Interviewer: The target is a Nudix hydrolase domain-containing protein: MIHRRAVRALIITGERDVLLMRIRPPHGGDCFWIAPGGGIEDDETPEAALQRELAEELGLVDFAPGPAVWRRHHIFDWGGRRISQKEEYRIVRADRFDPVMADEAEAKVLDCFRWWPIVDLSGAVERLTPLSLASILESCLRDGAPRELPDEEVLID

The starting antibody Fv is: VH: EVQLVESGGGLVQPGRSLRLSCAASGFSLSIYFMHWVRQVPGKGLEWVSGIFDEDDETGYVKSVKGRFTISRDNAKNSLYLQMNSLRAEDTALYYCVKYSFNPELGILILSWGQGTLVTVSS VL: DIQMTQSPSTLSASVGDRVTITCRASQSIGDNLAWYQQKPGKAPKFLIYKASSLARGTPSRFSGSGDGTEFSLTISSLQPDDFATYYCLEPLIDSLTFGQGTKVEIK

Here is the predicted structure of the unmutated complex.
Amino acid sequence: MIHRRAVRALIITGERDVLLMRIRPPHGGDCFWIAPGGGIEDDETPEAALQRELAEELGLVDFAPGPAVWRRHHIFDWGGRRISQKEEYRIVRADRFDPVMADEAEAKVLDCFRWWPIVDLSGAVERLTPLSLASILESCLRDGAPRELPDEEVLID
Amino acid sequence: EVQLVESGGGLVQPGRSLRLSCAASGFSLSIYFMHWVRQVPGKGLEWVSGIFDEDDETGYVKSVKGRFTISRDNAKNSLYLQMNSLRAEDTALYYCVKYSFNPELGILILSWGQGTLVTVSS
Amino acid sequence: DIQMTQSPSTLSASVGDRVTITCRASQSIGDNLAWYQQKPGKAPKFLIYKASSLARGTPSRFSGSGDGTEFSLTISSLQPDDFATYYCLEPLIDSLTFGQGTKVEIK
Repeated sequence: MIHRRAVRALIITGERDVLLMRIRPPHGGDCFWIAPGGGIEDDETPEAALQRELAEELGLVDFAPGPAVWRRHHIFDWGGRRISQKEEYRIVRADRFDPVMADEAEAKVLDCFRWWPIVDLSGAVERLTPLSLASILESCLRDGAPRELPDEEVLID
Repeated sequence: EVQLVESGGGLVQPGRSLRLSCAASGFSLSIYFMHWVRQVPGKGLEWVSGIFDEDDETGYVKSVKGRFTISRDNAKNSLYLQMNSLRAEDTALYYCVKYSFNPELGILILSWGQGTLVTVSS
Repeated sequence: DIQMTQSPSTLSASVGDRVTITCRASQSIGDNLAWYQQKPGKAPKFLIYKASSLARGTPSRFSGSGDGTEFSLTISSLQPDDFATYYCLEPLIDSLTFGQGTKVEIK
């Protein structure tokens, strides 16, 4: 089993939009939406990883990194190996921008970016990742970041 | 921008050693799966070696096992291939190759350098 | 060990022809097969993943099919830009298994 850590950015604006990426599975499966982010290096804090990943992936350097608001442990098969990935989701506050996937290889499989009004997330027909995304963001807008993180969401494929 | 730049190729006699380097930029090499792939001029592609977890677990094609060693230096963001006991059949263009790791996409996409030529002949 | 066998090794064709390249795996790989295009002096270029899904920017004249052990790449109407060598590949984290390649040449 390969163990990895990752950080995801819930990038929100003053207009209460969040940036998500639409993924089109091969062979006509249902599309779903994920947050931008990437792996955390061994010596790296989650905050440092977020700074590096958003600069590298989106060219986003002018943002206010916020607290962790959600944790997820995803165990899945990838490339003939079993992966155990622990993720944390952090609020990132930024002005609206037009995102472009900077990694040419990943850009070949990304369907699109979208700024979602947060109020629209609960009505989404396509799967959001994490599944509780709407309630996470609504709670953060109403009450701020939690003083204690919720229990880790475990997803085993 | 993701870039992979190989160096260290050249002309060398059989039985000698070379060390190939790959300098990575635009991503952190420590969190990606990295490979060496070679191509004899005018021939096909052959996987040589890979390094593929946080503990630097490695793999090798049978013909180079025991002679070649893949390694990386995360501080220098560089991948290496130490090639010992070189043979004429090791003559090839050697590519540094990165997997794009995105678990939500469930896909493997290769990013390639431009290659460095190794010629093993008397 | 898995072996990937492409056929033909070389294919002569004219602009406008429909061409089909096959790839056979020695054991089932499901749909974990990619196709790459390579022109002389260049690194391979990503065309198709998961046997049949076109990468963004791959022209619609390219298609892939297959599952298990038998796969094909088809170019519906060959264009001048399509004269190249094509490789099938099973990409795993700990190994890459290539077919021996199919060179598509002008007739």

Designer: Every structure and binding outcome here is computationally predicted, not measured.

Interviewer: Numbering sequentially along each chain, with HC and LC marking the antibody's heavy and light chains, what does LC A55T do?

Designer: LC Ala55, in CDR-L2, rests against target Lys108. With threonine, the modelled interaction gets weaker. The position loses steady contact, and HC Lys98 loses its salt bridge to target Asp103. A branched side chain may fit poorly, so alanine stays.

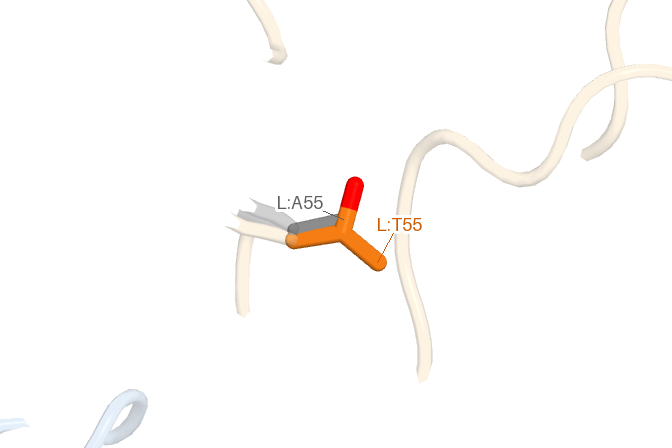
LC A55T, overlaid on the new pose, with the old side chain gray and the new orange; target residues, blue elsewhere, are too distant to draw. Only one of the repeated predictions is pictured each time, with dashes for its possible hydrogen bonds; some don't hold up in repeat predictions, and the text doesn't count them.

Interviewer: What about HC L105F + LC P91Y?

Designer: HC Leu105, in CDR-H3, touches target Ile23, while LC Pro91, in CDR-L3, grazes target Gly79. The pair is predicted to impair binding severely. No reliable pose emerges; either larger ring might crowd the interface.

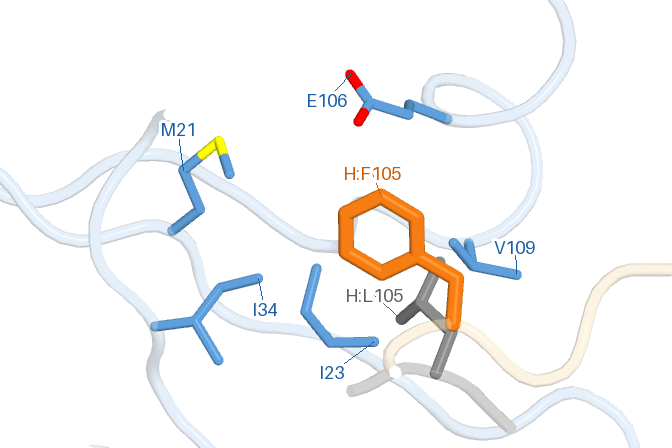
HC L105F among target Met21, Ile23, Ile34 and Val109.

Interviewer: And HC L105K alone?

Designer: Replacing that leucine beside target Ile23 makes the modelled interaction much weaker. The antibody has no convincing placement, perhaps because a charge is costly in these largely nonpolar surroundings.

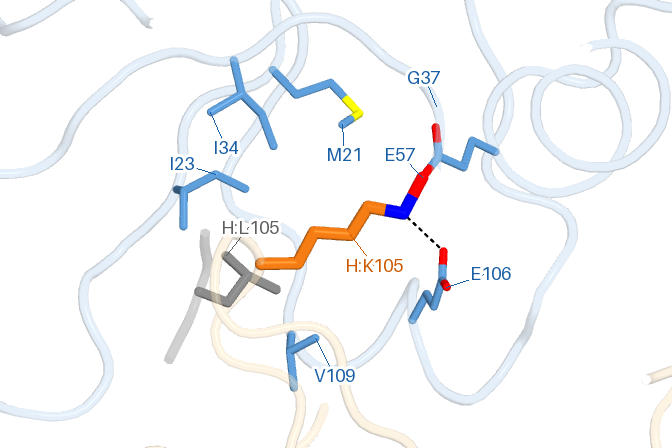
HC L105K with target Ile23, Ile34, Glu57 and Glu106.

Interviewer: How does HC F101L + HC E104L fare?

Designer: In CDR-H3, Phe101 lies against target Arg4 and Trp78. HC Glu104 touches target Ile34 and pairs with Arg72, near the like-charged Glu87. Predicted binding is essentially unchanged, so the parent sequence stands. HC Leu101 makes a backbone hydrogen bond to target Glu106, and HC Leu104 still touches target Ile34. Gains and losses may cancel.

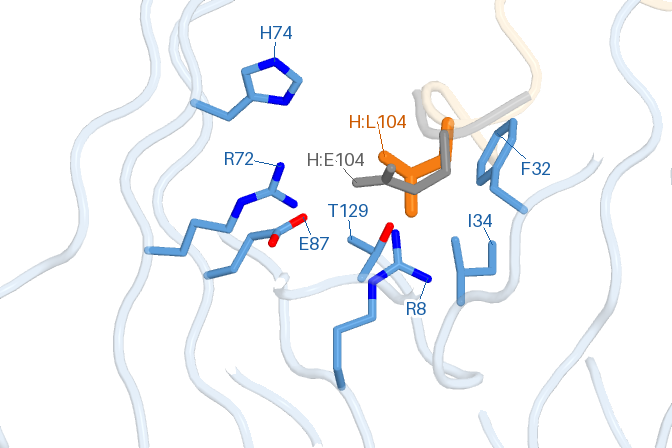
HC E104L with target Ile34, Arg72 and Glu87.

Interviewer: What happens with HC F33L?

Designer: This CDR-H1 phenylalanine contacts target Ile2 and Trp78. The swap is predicted to impair binding. There is no dependable pose, though leucine plausibly lacks the ring's reach.

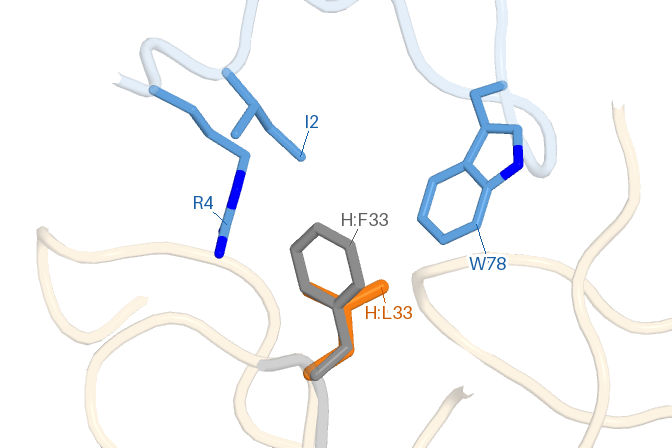
HC F33L, overlaid on the earlier pose, with target Ile2, Arg4 and Trp78.

Interviewer: And LC L92H + LC D94E?

Designer: In CDR-L3, Leu92 sits against target Gly79, and LC Asp94 forms a salt bridge with target Arg81. The modelled interaction gets far weaker. Without a trustworthy pose, neither swap can be singled out.

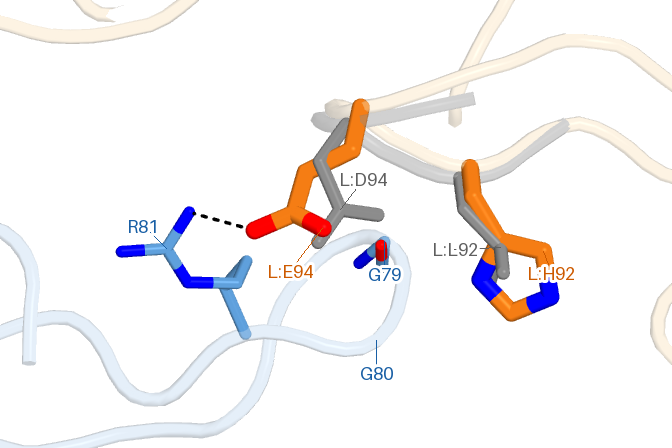
LC L92H + LC D94E beside target Gly79, Gly80 and Arg81.

Interviewer: What does LC R56K do?

Designer: This CDR-L2 arginine touches target Lys108 and Asp111, hydrogen-bonding to their backbones and that of Leu110. Lysine is predicted to improve binding and joins the parent sequence. It keeps the target Lys108 contacts and the Asp111 hydrogen bond but adds nothing, so the contacts don't explain the gain.

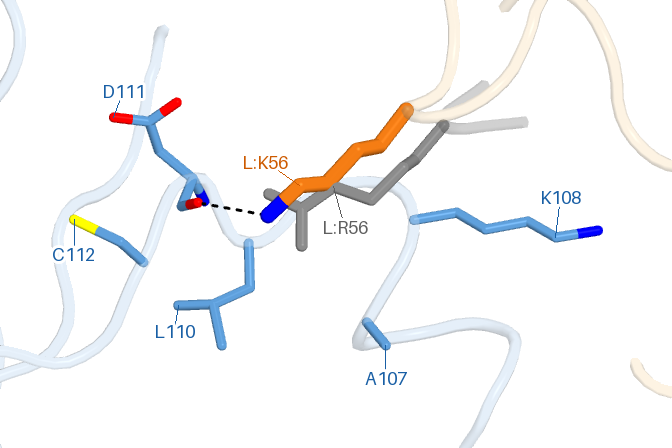
LC R56K with target Lys108, Leu110 and Asp111.

Interviewer: How about HC P103R?

Designer: The CDR-H3 proline leans on target Phe76. Arginine leaves the modelled interaction much weaker, with no reliable pose. Proline's rigidity may shape the loop, or a long, charged side chain may not fit.

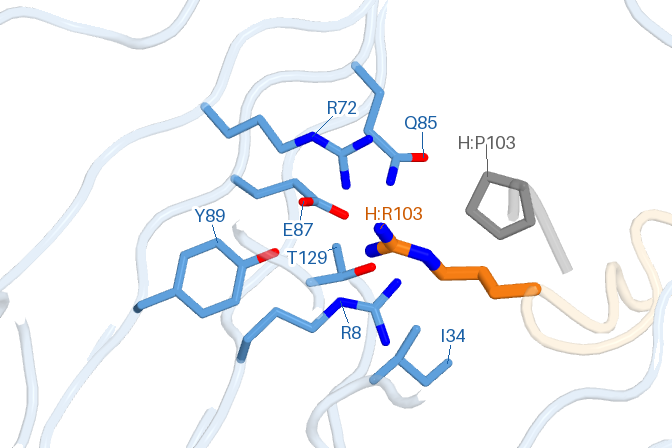
HC P103R, overlaid on the earlier pose, with target Arg8, Arg72 and Glu87.

Interviewer: And HC G106Y?

Designer: This CDR-H3 glycine only brushes target Trp78. The modelled interaction gets stronger, and the swap is kept. Tyrosine meets target Ile23, Pro25, Pro26, Phe32 and Val109, probably helping by covering that hydrophobic patch. The pose also shifts, adding hydrogen bonds from HC Ser30 to target Asp42 and from HC Tyr99 to target Trp78.

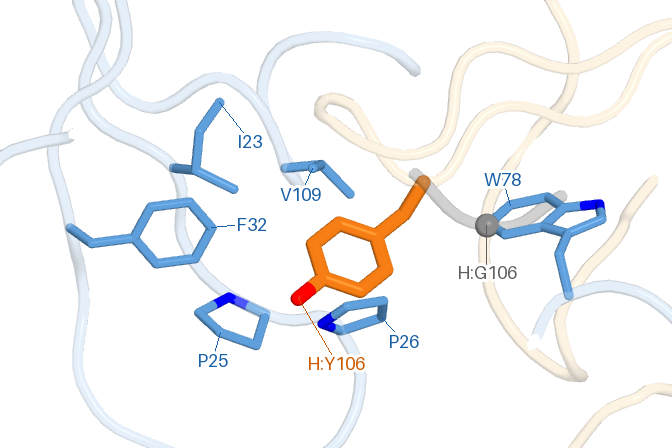
HC G106Y, overlaid on the new pose, with target Ile23, Pro25, Pro26, Phe32 and Val109.

Interviewer: On that parent sequence, what does HC F101G do?

Designer: HC Phe101 touches target Arg4 and Trp78, now with a backbone hydrogen bond to Arg4. Glycine is predicted to impair binding greatly. No credible pose remains, possibly because removing the side chain leaves a gap and loosens the loop.

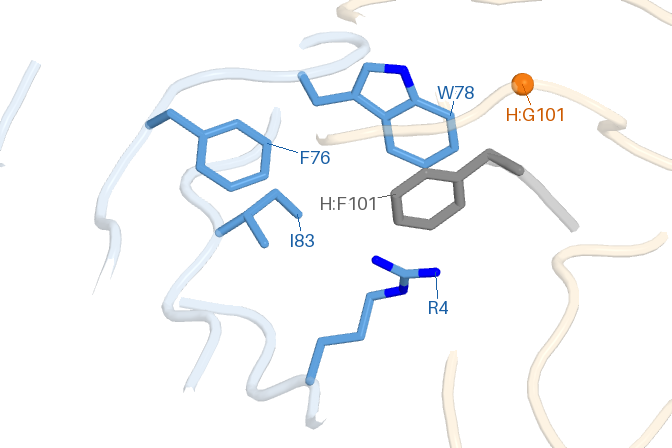
HC F101G with target Arg4, Phe76, Trp78 and Ile83.

Interviewer: What about LC L92I?

Designer: The leucine rests on target Gly79. With its isomer, the modelled interaction gets far weaker and the pose is uncertain. Both are hydrophobic, which suggests that shape matters here.

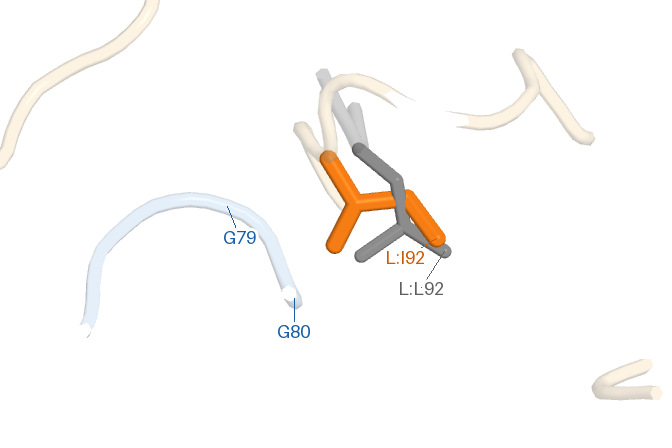
LC L92I, overlaid on the earlier pose, beside target Gly79 and Gly80.

Interviewer: And HC F101Y?

Designer: This adds a hydroxyl to the ring against target Arg4 and Trp78. The mutant's modelled interaction is weaker. Tyrosine still touches both, but the pose shifts, the backbone hydrogen bond disappears, and HC Pro103 leaves target Arg4. The site may prefer a wholly nonpolar side chain.

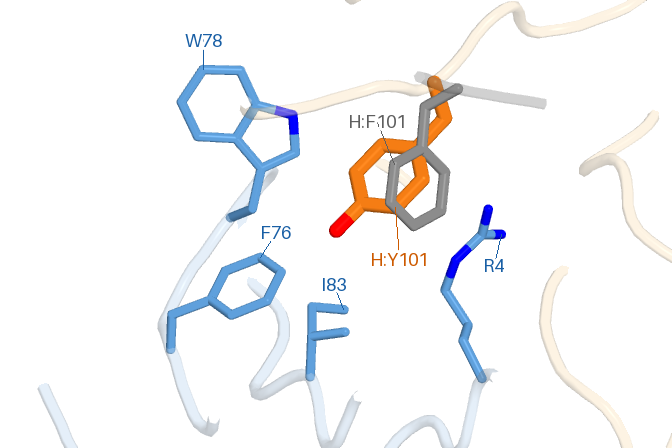
HC F101Y with target Arg4, Phe76, Trp78 and Ile83.

Interviewer: How does LC L92S fare?

Designer: Trading the leucine on target Gly79 for serine is predicted to impair binding sharply. No dependable pose emerges. Alongside the isoleucine mutant, this suggests the position needs leucine's particular size and shape.

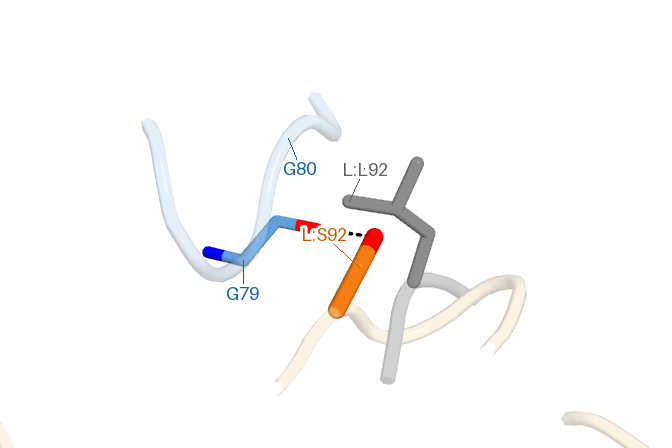
LC L92S beside target Gly79 and Gly80.

Interviewer: What happens with HC S30G + HC D53R?

Designer: Ser30, in CDR-H1, hydrogen-bonds to target Asp42, while Asp53, in CDR-H2, skims target Ile2 and Arg81. The modelled interaction gets much weaker. Glycine makes no steady contact, and arginine bonds to the backbone of target Ile40. The pose moves and HC Tyr99 loses target Trp78, so the losses probably outweigh the new contacts.

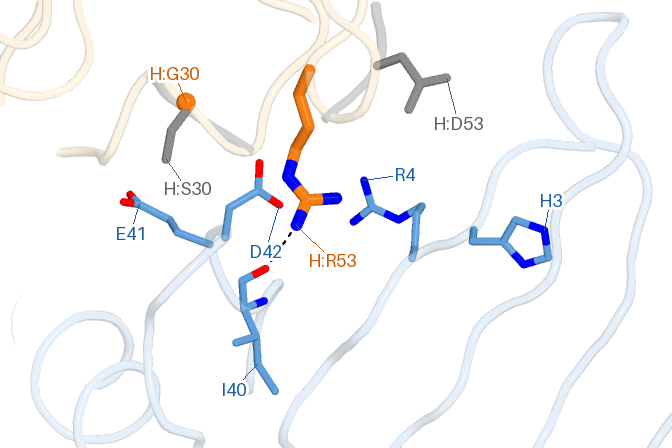
HC S30G + HC D53R, overlaid on the new pose, with target Ile40, Glu41 and Asp42.

Interviewer: And HC Y99F + HC L105K?

Designer: Tyr99, in CDR-H3, touches and hydrogen-bonds to target Trp78. HC Leu105 now only grazes target residues such as Met21, Ile23 and Val109. Together the swaps are predicted to impair binding severely. In a shifted pose, phenylalanine scarcely reaches target Trp78. Lysine forms salt bridges with target Glu57 and Glu106 but approaches the positive Arg8. Lysine alone hurt the earlier prediction, so it is suspect, though the missing hydroxyl may contribute.

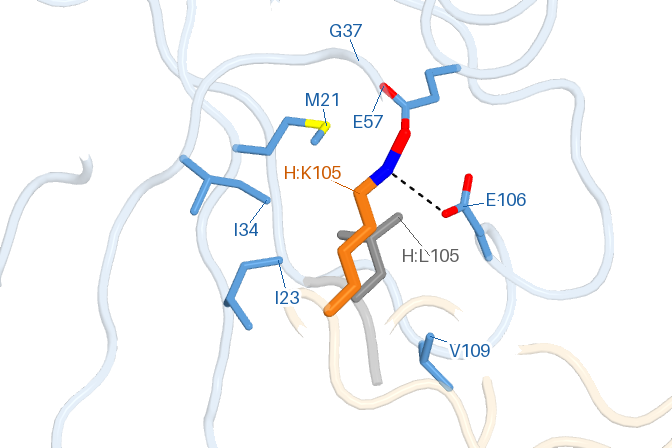
HC L105K with target Ile23, Ile34, Glu57 and Glu106.

Interviewer: What about HC I31S + HC E104D?

Designer: Ile31, in CDR-H1, now just brushes target Asp42. HC Glu104 pairs with target Arg8, touches Ile34 and hydrogen-bonds to Gln85, near Glu87. The modelled interaction gets stronger, and both swaps enter the parent sequence. Serine touches target Glu41 and bonds to the Asp42 backbone, while aspartate keeps glutamate's partners. A small polar residue may suit that acidic target loop, but neither swap is isolated.

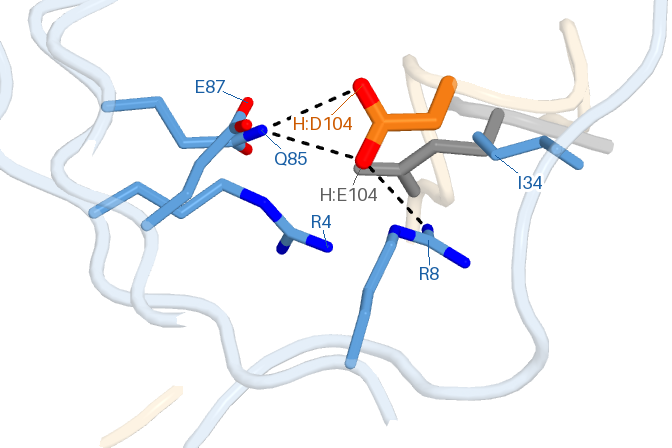
HC E104D with target Arg8, Ile34, Gln85 and Glu87.

Interviewer: And HC I107S + LC K56R?

Designer: Ile107, in CDR-H3, lies against target Ala105 and Glu106, and LC Lys56 now forms a salt bridge with target Glu104. This mutant's modelled interaction is far weaker. Serine only grazes target Trp78 and Val109, while arginine touches target Ala107 and Lys108 without the bridge. Either swap could loosen the hold on this helical region.

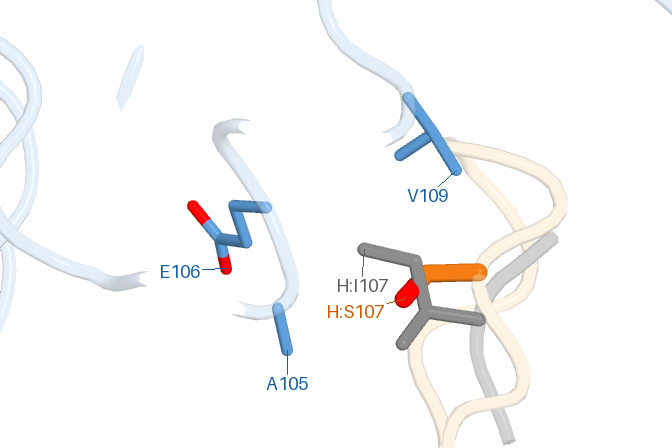
HC I107S with target Ala105, Glu106 and Val109.

Interviewer: Which design comes out best overall?

Designer: The one carrying HC I31S + HC E104D + HC G106Y + LC R56K. Its interface is confidently modelled, and its predicted binding is far stronger than at the start: VH: EVQLVESGGGLVQPGRSLRLSCAASGFSLSSYFMHWVRQVPGKGLEWVSGIFDEDDETGYVKSVKGRFTISRDNAKNSLYLQMNSLRAEDTALYYCVKYSFNPDLYILILSWGQGTLVTVSS VL: DIQMTQSPSTLSASVGDRVTITCRASQSIGDNLAWYQQKPGKAPKFLIYKASSLAKGTPSRFSGSGDGTEFSLTISSLQPDDFATYYCLEPLIDSLTFGQGTKVEIK

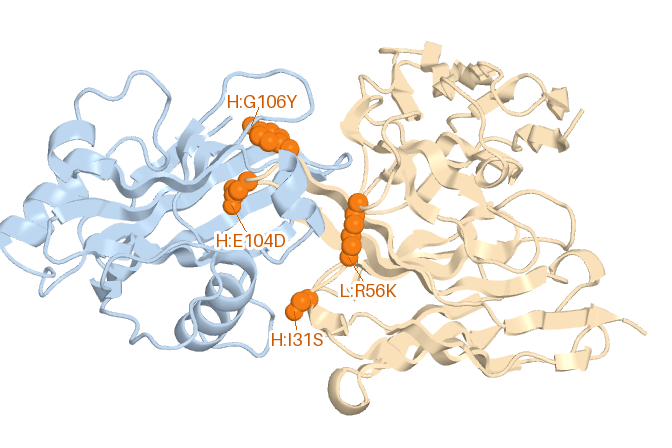
The final complex, with the target pale blue, the antibody pale orange and the changed side chains as orange spheres.

Interviewer: What does this target want from a binder?

Designer: The predictions favor a largely hydrophobic CDR-H3. HC Tyr99, Phe101 and Pro103 gather around target Trp78, and an aromatic ring at HC 106 covers target Pro25, Pro26 and Phe32. Aliphatic side chains suit HC 105 and probably HC 107, against target Ile23 and Ala105 respectively. Nearby, HC Phe33 meets target Ile2, and LC Leu92 and Ile93 fit against target Gly79.

The favored design adds polar contacts: HC Ser30 and Ser31 beside target Glu41 and Asp42, HC Asp104 paired with target Arg8, LC Lys56 with target Glu104, and HC Glu57 and LC Asp94 with target Arg81.

The predictions argue against lysine at HC 105, arginine at HC 103, glycine or tyrosine at HC 101, leucine at HC 33, threonine at LC 55, and replacing LC Leu92, even with something as similar as isoleucine.